# Mutating a nanobody against pyridoxamine 5-phosphate oxidase

The target is pyridoxamine 5-phosphate oxidase from Acetobacterium, possibly a single domain of it. The site considered here combines a methionine-rich helical stretch with nearby strands and loops.

Target sequence: MNEVISYLNECGVFFISTVDGAKPKVRPFGFVMDYEGKLCICTSNKKPFFSQIKSNPSVEICSSKGAKWMRLQGNAVVCTTPESQAKALAVMPMLSGMYSVGDGSFEIIAIEDGIADFNTMTGEHHQVTL

Starting nanobody (VHH): QVQLQESGGGLVQAGGSLRLSCAASRSILSVADFNWYRQPPGMQRELVATITVKDITTYADSVKGRFTISRDRARNTVYLQMNSLKPEDTGVYYCNALKLDKDSLLTSDYWGQGTQVTVSS

Folding the sequences together gives this model.
């Protein structure tokens, strides 16, 4: 787990794909944290991303830097509580300009059943299970 | 696109005061940390003061107790009050905003053009 979060932070940006009916959707993300041993991201429940994961939790994260890239496949599960919201705000205090604990729109999402594949351009590969 | 414009610089005698202003072209104060940097003649740009989205302030040791950073959210403006100025405070002062994108949660830097401060002995 620490390897995955460390790599996503090292890359600075990562991309999350979702399923929207029969169509793939993807967007950049800049927030990740370890919350109670789970890889968590955050979003607003007013965004299409949230509706998409509620309809189909299957997601994939891709990030790359230099000659190395990673793919993380898993299931997006809502884990919003006052505690998880407070943790996210502590990890990235700038979020408090837009979100607050209990504001009705701020959602914390865990990636469950995650399998991360790390690859290099020289063909090296290893897998991390979350 | 966010644009930052500094003003309020000038020539002042040692012991004097100046107030710098940094006006943002958009309402970003709720989603941006603001910094003042300065570049003394022939030297690298250095951090002077920071104000976070939650109004937490920090200062370089060399200016602590003399400079105060503040913001006016209604005017989309950040200020640097500089008191008890010294010749070593001479330099170009730059406003910097570290803005959080509300959709991706990525951060971006925005820089002003700078305003000259000259403190004579």
């Amino acid at each position: 787990m620490n390897e995955v979060i460390s790599y996503l932070n090292e890359c600075g940006v990562f991309f999350i794909s979702t399923v929207d009916g029969a169509k793939p959707k993807v967007r950049p993300f800049g927030f990740v944290m370890d919350y109670e041993g789970k890889l968590c991201i955050c979003t607003s429940n007013k965004k299409p991303f949230f509706s998409q994961i509620k309809s189909n939790p299957s997601v994939e994260i891709c990030s790359s830097k230099g000659a190395k890239w990673m793919r993380l496949q898993g299931n997006a599960v809502v884990c919003t509580t006052p505690e998880s919201q407070a943790k996210a705000l502590a990890v990235m205090p700038m979020l408090s300009g837009m979100y607050s604990v209990g504001d009705g729109s701020f959602e914390i999402i865990a990636i469950e059943d995650g399998i991360a594949d790390f690859n290099t351009m020289t063909g090296e590969h290893h897998q991390v299970t979350l | 696109q966010v644009q930052l414009q500094e003003s309020g610089g000038g020539l002042v005698q040692a012991g004097g005061s100046l107030r710098l202003s940094c006006a943002a072209s958009r309402s970003i104060l709720s989603v941006a940390d603001f910094n003042w940097y300065r570049q003394p003649p022939g030297m690298q740009r250095e951090l002077v003061a920071t104000i976070t989205v939650k109004d937490i302030t920090t200062y370089a040791d060399s200016v602590k107790g003399r400079f105060t950073i503040s913001r006016d959210r209604a005017r989309n403006t950040v200020y640097l009050q500089m008191n008890s100025l010294k010749p070593e405070d001479t330099g170009v002062y730059y406003c910097n905003a570290l803005k959080l994108d509300k959709d991706s949660l990525l951060t971006s830097d925005y820089w002003g053009q700078g305003t000259q401060v000259t403190v004579s002995s």

Nothing here is measured: every structure and outcome comes from a model that predicts structures. Residues are numbered sequentially along each chain, without an antibody numbering scheme. Each design is made from, and compared with, the best so far, called the reference.

## Design 1: K54E and L98Q

The starting nanobody has no reliable placement on the target. What happens when K54E reverses a charge in its CDR2 loop and L98Q makes a CDR3 position polar?

Prediction: The design ranks worse, and the start remains the reference. Its placement is also uncertain, so no contacts explain the drop.

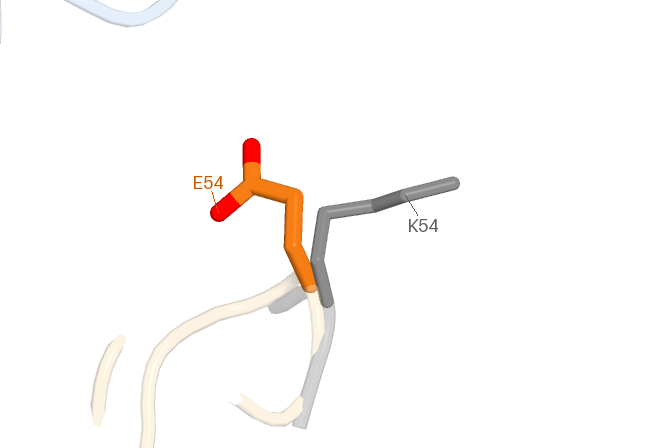
K54E, with the old binder laid onto the new pose, the old side chain gray and the new one orange; target residues, blue in close-ups, are too distant to appear. Dashes in these pictures mark polar contacts in a single prediction; some don't hold up in repeat predictions, and the text doesn't count them.

## Design 2: L98K and T107I

With no dependable contacts to go on, what comes of adding a positive charge through L98K and a hydrophobic side chain through T107I, both in CDR3?

Prediction: Predicted affinity rises, and this becomes the reference. The nanobody now has a defined pose, with K98 and I107 against target M94. Isoleucine and the hydrocarbon stem of lysine both plausibly suit methionine, but their contributions cannot be separated.

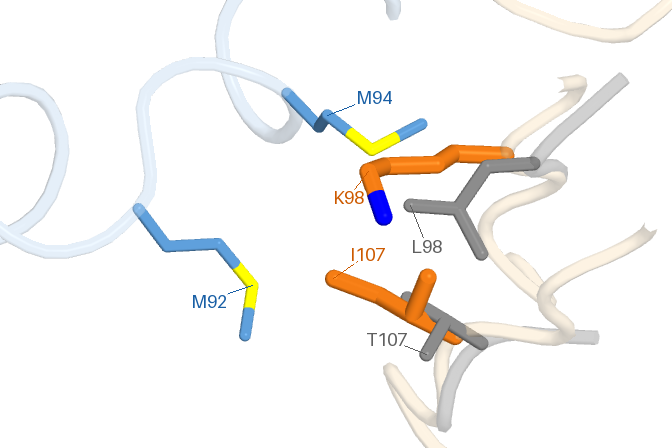
T107I and L98K with target M92 and M94.

## Design 3: L105Y

In CDR3, L105 rests against target F31, L95 and M98. How does L105Y, with its aromatic ring and hydroxyl, fare?

Prediction: The design is far more likely to bind, by the model, and is carried forward. Y105 contacts target F29, C42, T43, L95 and Y99, and hydrogen-bonds to K47 and Y99. Binder D103 also trades its backbone hydrogen bond to target K47 for a salt bridge. Tyrosine probably suits this pocket because it covers nonpolar surface while reaching polar partners.

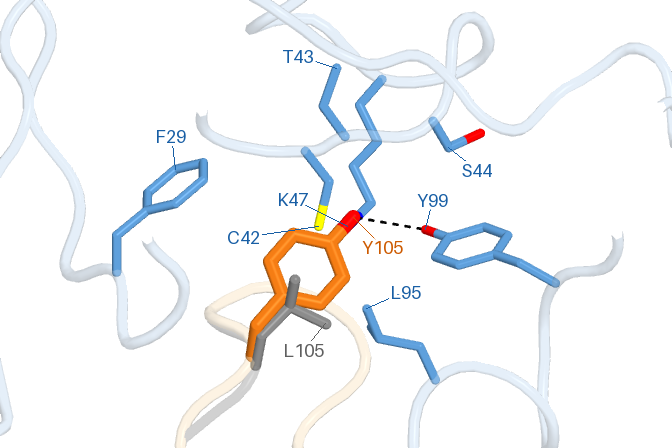
L105Y among target F29, C42, T43, K47, L95 and Y99.

## Design 4: K102D, S104E and Y105T

Beside Y105 in its pocket, binder K102 touches target M98 and makes a backbone hydrogen bond to K47. Binder S104 touches target P28 and pairs backbone to backbone with G30. What do K102D, S104E and Y105T do here?

Prediction: Predicted affinity falls sharply, and the reference stands. The model can no longer place the nanobody reliably. Losing the ring and crowding acidic residues around binder D103 could both contribute.

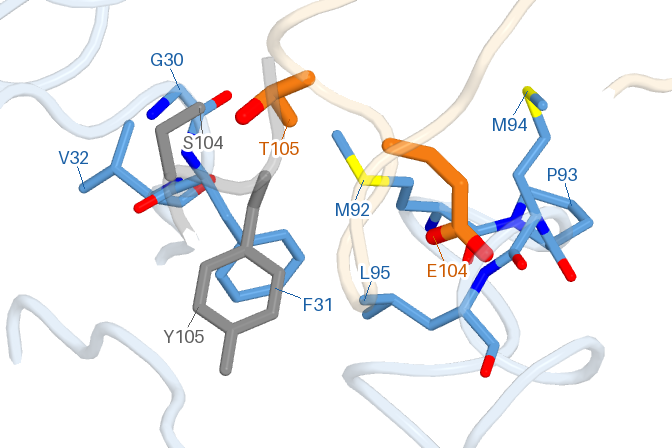
Y105T and S104E laid onto the earlier design's pose, near target G30, F31, M92 and L95.

## Design 5: A32T, D103E and I107V

In CDR1, A32 has no consistent contact. In CDR3, D103 forms the salt bridge with target K47, and I107 lies against target M92 and M94. What follows from the modest mutations A32T, D103E and I107V?

Prediction: The design ranks better and becomes the reference. T32 only grazes target M94, E103 only grazes target K47, and V107 keeps contact with M94. Binder Y105 gains target M98, while binder K54 loses a hydrogen bond to the target S96 backbone and its contact with G97. These contacts do not readily explain the gain.

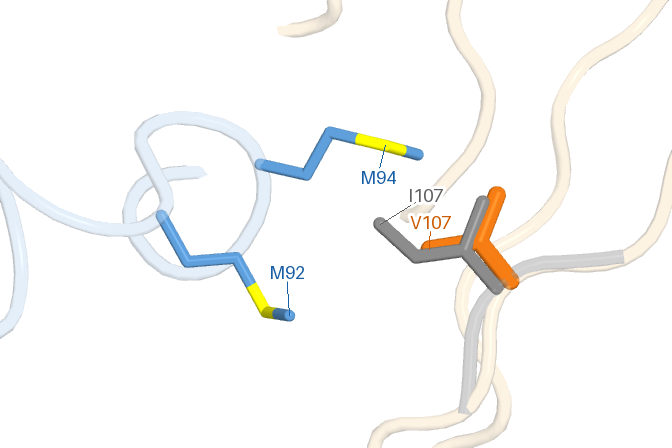
I107V beside target M92 and M94.

## Design 6: L100D and E103L

In CDR3, L100 sits against target M94, L95 and M98, while E103 brushes target K47. What if L100D and E103L swap their hydrophobic and acidic characters?

Prediction: By the model, this design is far less likely to bind, so it is dropped. No clear pose emerges. Burying aspartate among nonpolar side chains is probably costly, though E103L may share the blame.

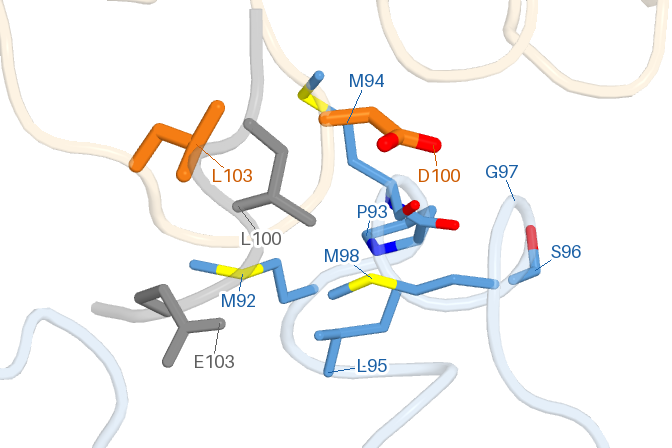
L100D and E103L laid onto the earlier design's pose, with target M92 through M98.

## Design 7: Y105A

Binder Y105 now touches target F29, C42, T43, L95, M98 and Y99, with hydrogen bonds to K47 and Y99. What does Y105A do on its own?

Prediction: The design ranks far worse, and tyrosine stays. A105 merely skims target G30, F31, C42, M92 and L95. Other contacts shift too: the backbone hydrogen bond of binder K102 moves from target K47 to Y99. This single mutation shows how much the prediction depends on tyrosine, presumably because a methyl group can neither fill the pocket nor hydrogen-bond.

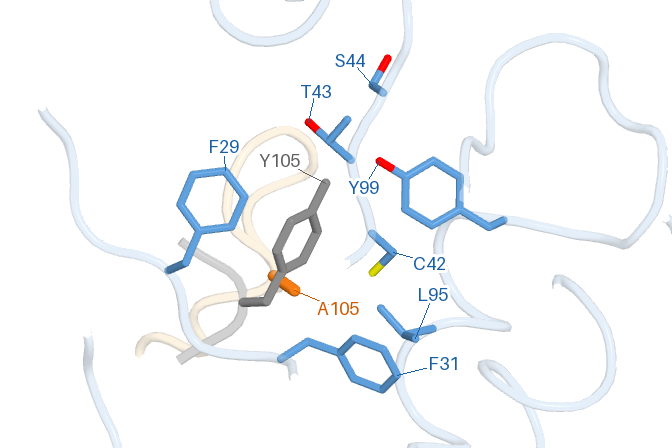
Y105A with target F29, F31, C42, T43, L95 and Y99.

## Design 8: L100Q and Y105N

Binder L100 covers target M94, L95 and M98, and binder Y105 occupies its pocket. How do the neutral, polar amides of L100Q and Y105N compare?

Prediction: Predicted affinity falls steeply, leaving the reference unchanged. The pose becomes uncertain. Amides can hydrogen-bond, but they likely offer too little nonpolar surface at one or both positions.

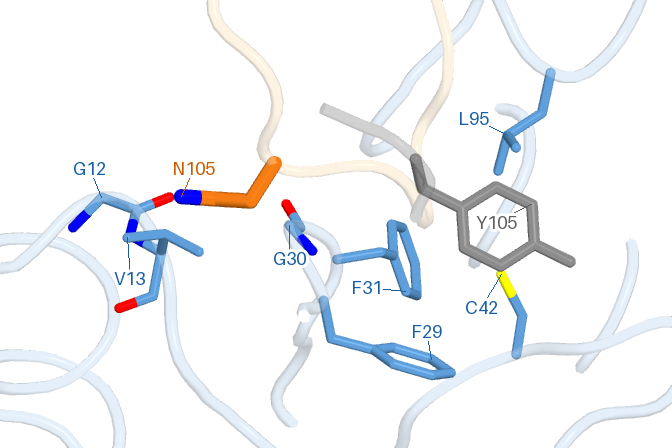
Y105N laid onto the earlier design's pose, near target V13, F29, F31, C42 and L95.

## Design 9: L29F and L100M

In CDR1, L29 has no steady partner, whereas L100 in CDR3 contacts target M94, L95 and M98. What happens with L29F and L100M, which keep both positions hydrophobic?

Prediction: The design is more likely to bind, by the model, and takes over as the reference. M100 keeps leucine's partners and adds target M92, while binder F29 still makes no steady contact. Binder V31 gains target M98, Y105 loses it, and binder V107 loosens from target M94. Flexible methionine may fit the patch better, although L29F could act indirectly.

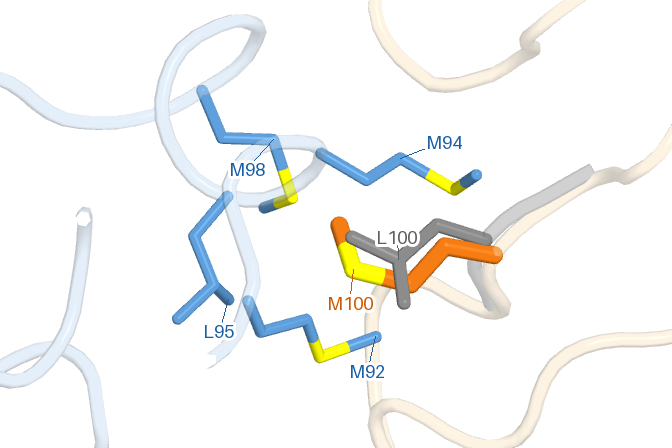
L100M with target M92, M94, L95 and M98.

## Design 10: V53L, S104W and Y105W

In CDR2, V53 touches target M94 and G97. In CDR3, S104 lies by target P28 and G30, next to Y105 in its pocket. What comes of enlarging all three through V53L, S104W and Y105W?

Prediction: This design ranks far worse and is set aside. L53 retains only target G97. W104 keeps serine's contacts and adds target R27, F29 and K47, while W105 stays in the pocket without tyrosine's hydrogen bonds. The extra contact may not repay the lost bonds or possible crowding.

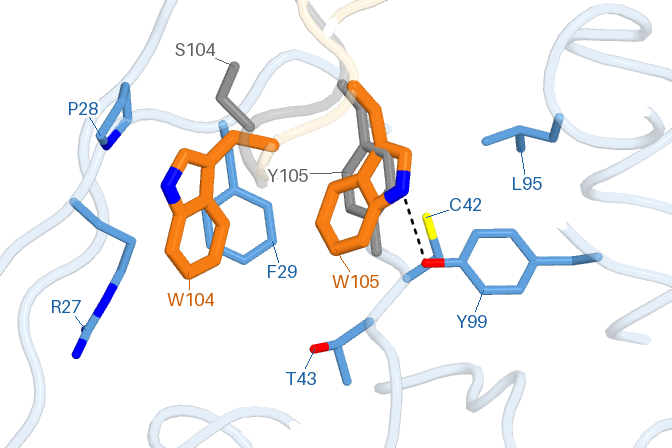
Y105W and S104W with target R27, P28, F29, C42, L95 and Y99.

## Design 11: K99Y, S104A and V107I

In CDR3, K99 brushes target M94, V107 brushes target M92 and M94, and S104 touches target P28 while bonding to G30. How does the nanobody respond to K99Y, S104A and V107I?

Prediction: Predicted affinity falls a long way, and none of the mutations is kept. Binder Y99 only grazes target M94, and I107 contacts target M92, which binder M100 loses. A104 leaves target P28 and G30 for M98. Alanine has the same backbone groups as serine, so the missing bond suggests a shifted loop, though no single mutation can be blamed.

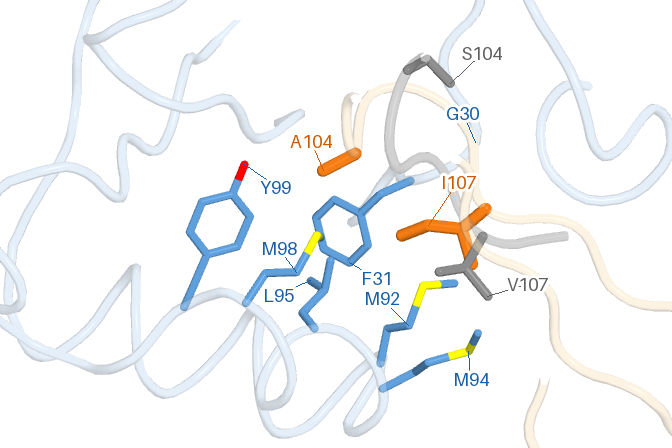
S104A and V107I, with the old binder laid onto the new pose, near target G30, M92, M94 and M98.

## Design 12: S30Y, V53I and M100Y

In CDR1, S30 lightly touches target G97 and M98. Binder V53 meets target M94 and G97, and binder M100 covers the methionine-rich patch. What is the effect of S30Y, V53I and M100Y?

Prediction: The model finds this design far less likely to bind, so the reference holds. There is no dependable pose. A rigid ring at binder position 100 may fit less well than leucine or methionine, but all three mutations add bulk.

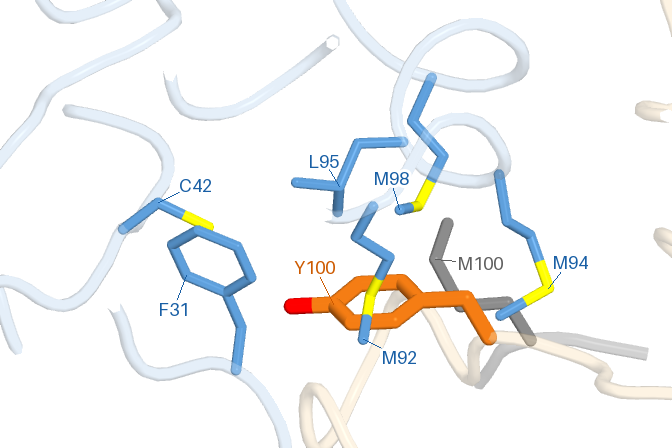
M100Y with target F31, C42, M92, M94, L95 and M98.

## Design 13: K54A, Y105F and L106G

Binder K54 touches target S96. In CDR3, Y105 hydrogen-bonds within its pocket, and L106 lies against target V13, F29 and G30. What happens when K54A, Y105F and L106G trim these side chains?

Prediction: The result ranks far worse and is discarded. Its placement is unresolved. Phenylalanine lacks the hydroxyl, while glycine removes a hydrophobic side chain and may loosen the loop, so several causes are plausible.

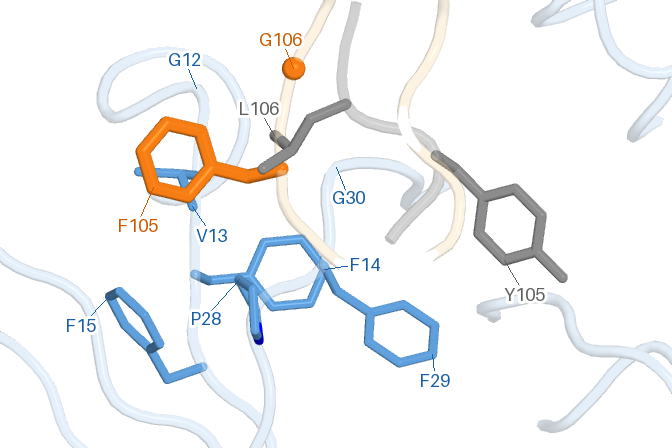
Y105F and L106G laid onto the earlier design's pose, near target V13, P28, F29 and G30.

## Design 14: S30K and S104R

Binder S30 skims target G97 and M98, and binder S104 sits against target P28 and G30. How do the long, positive side chains of S30K and S104R fare?

Prediction: Predicted affinity falls greatly, and both serines stay. The model settles on no pose. Arginine might disturb the close backbone pairing or be repelled by target K47, though S30K may also matter.

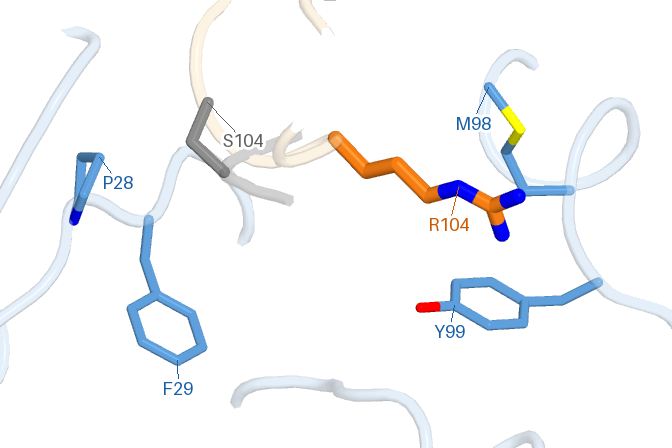
S104R with target P28, F29, M98 and Y99.

## Design 15: K98F and V107S

In CDR3, K98 now only brushes target M94, and V107 brushes target M92 and M94. What if K98F adds a ring and V107S a small polar group?

Prediction: The design is far less likely to bind, by the model, and is not kept. It lacks a reliable pose, which such light contacts hardly explain. These positions may help shape CDR3.

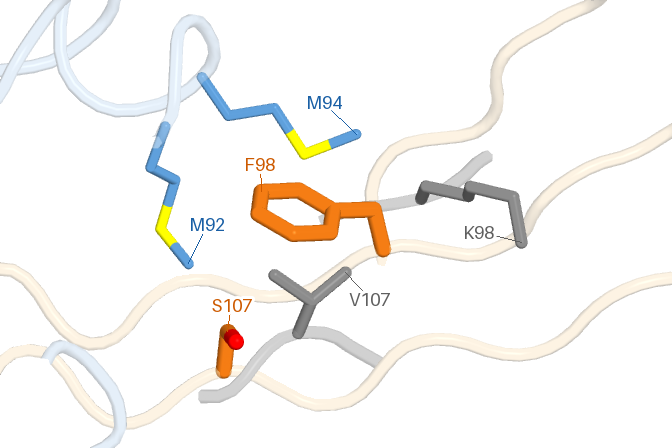
V107S and K98F beside target M92 and M94.

## Design 16: S30R, D33S and E103Y

In CDR1, S30 grazes target G97 and M98, and D33 rests on target M94. The backbone of binder E103 now hydrogen-bonds to target K47. Where do S30R, D33S and E103Y lead?

Prediction: The design ranks far worse, so the reference is retained. No trustworthy pose is available to show why. All three mutations make the net charge more positive, which may be unwelcome near target K47.

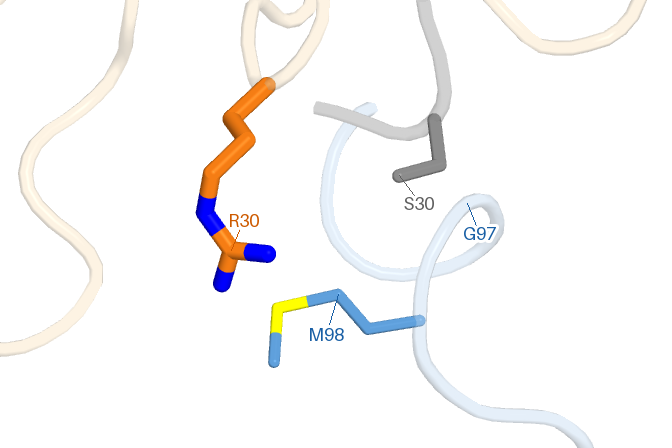
S30R laid onto the earlier design's pose, with target G97 and M98.

## Design 17: K102H and Y105F

Binder K102 touches target M98 and bonds through its backbone to K47, while binder Y105 hydrogen-bonds to target K47 and Y99. What do K102H and Y105F change?

Prediction: Predicted affinity falls, and the reference stays. H102 preserves lysine's contacts. F105 remains in the pocket and adds target F31 and M92, but loses the hydrogen bonds. The missing hydroxyl is the likelier cause, although K102H is not tested separately.

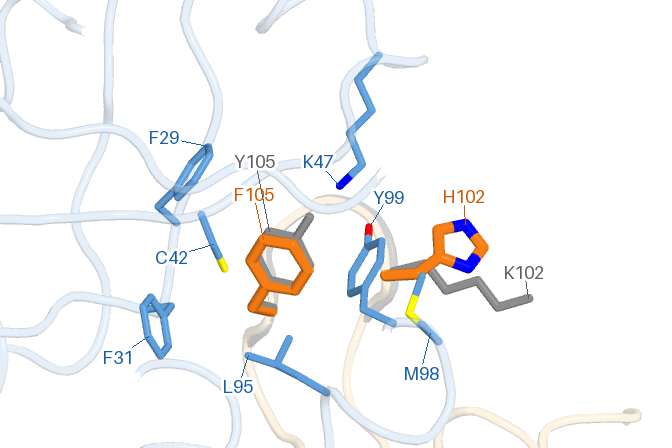
Y105F and K102H with target F29, F31, C42, K47, M98 and Y99.

## What does this target want from a binder?

Design 9 is the best overall, ranking far better than the start with a confidently predicted interface. It carries L29F, A32T, L98K, L100M, D103E, L105Y and T107V.

Final nanobody: QVQLQESGGGLVQAGGSLRLSCAASRSIFSVTDFNWYRQPPGMQRELVATITVKDITTYADSVKGRFTISRDRARNTVYLQMNSLKPEDTGVYYCNAKKMDKESYLVSDYWGQGTQVTVSS

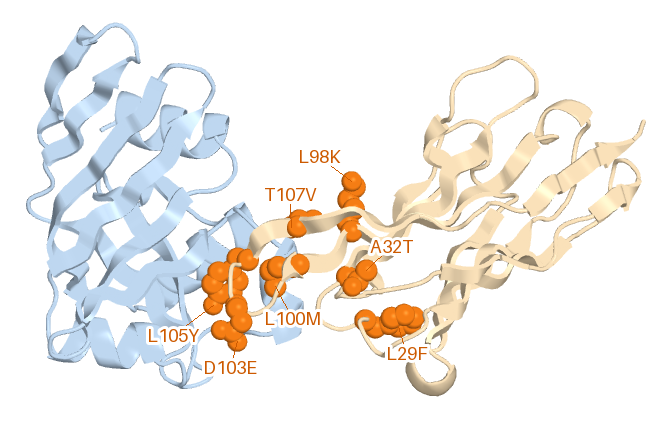
The whole final complex, with the target pale blue, the binder pale orange and side chains that differ from the start as orange spheres.

The predictions favor an interface carried by CDR3, above all by tyrosine at binder position 105. Its ring lies among target F29, C42, T43, L95 and Y99, and it hydrogen-bonds to K47 and Y99. Only this position is tested by single mutations, and both leucine and alanine rank far below tyrosine.

The other preferences are inferred from combined mutations. Binder position 100 favors methionine or leucine against the target's M92, M94, L95 and M98 patch, with binder V31, D33, V53 and K54 along the same helix. Serine is favored at binder position 104, pairing with the target G30 backbone, and leucine at 106, against target V13, F29 and G30. Binder positions 102 and 103 hold target K47 through their backbones.

The predictions disfavor designs that replace binder Y105 or S104, put charged, polar or aromatic side chains at position 100, or strip the side chain from 106. Even lightly touching residues such as binder K98 and V107 deserve caution, and added bulk can bring more contacts while predicted affinity falls.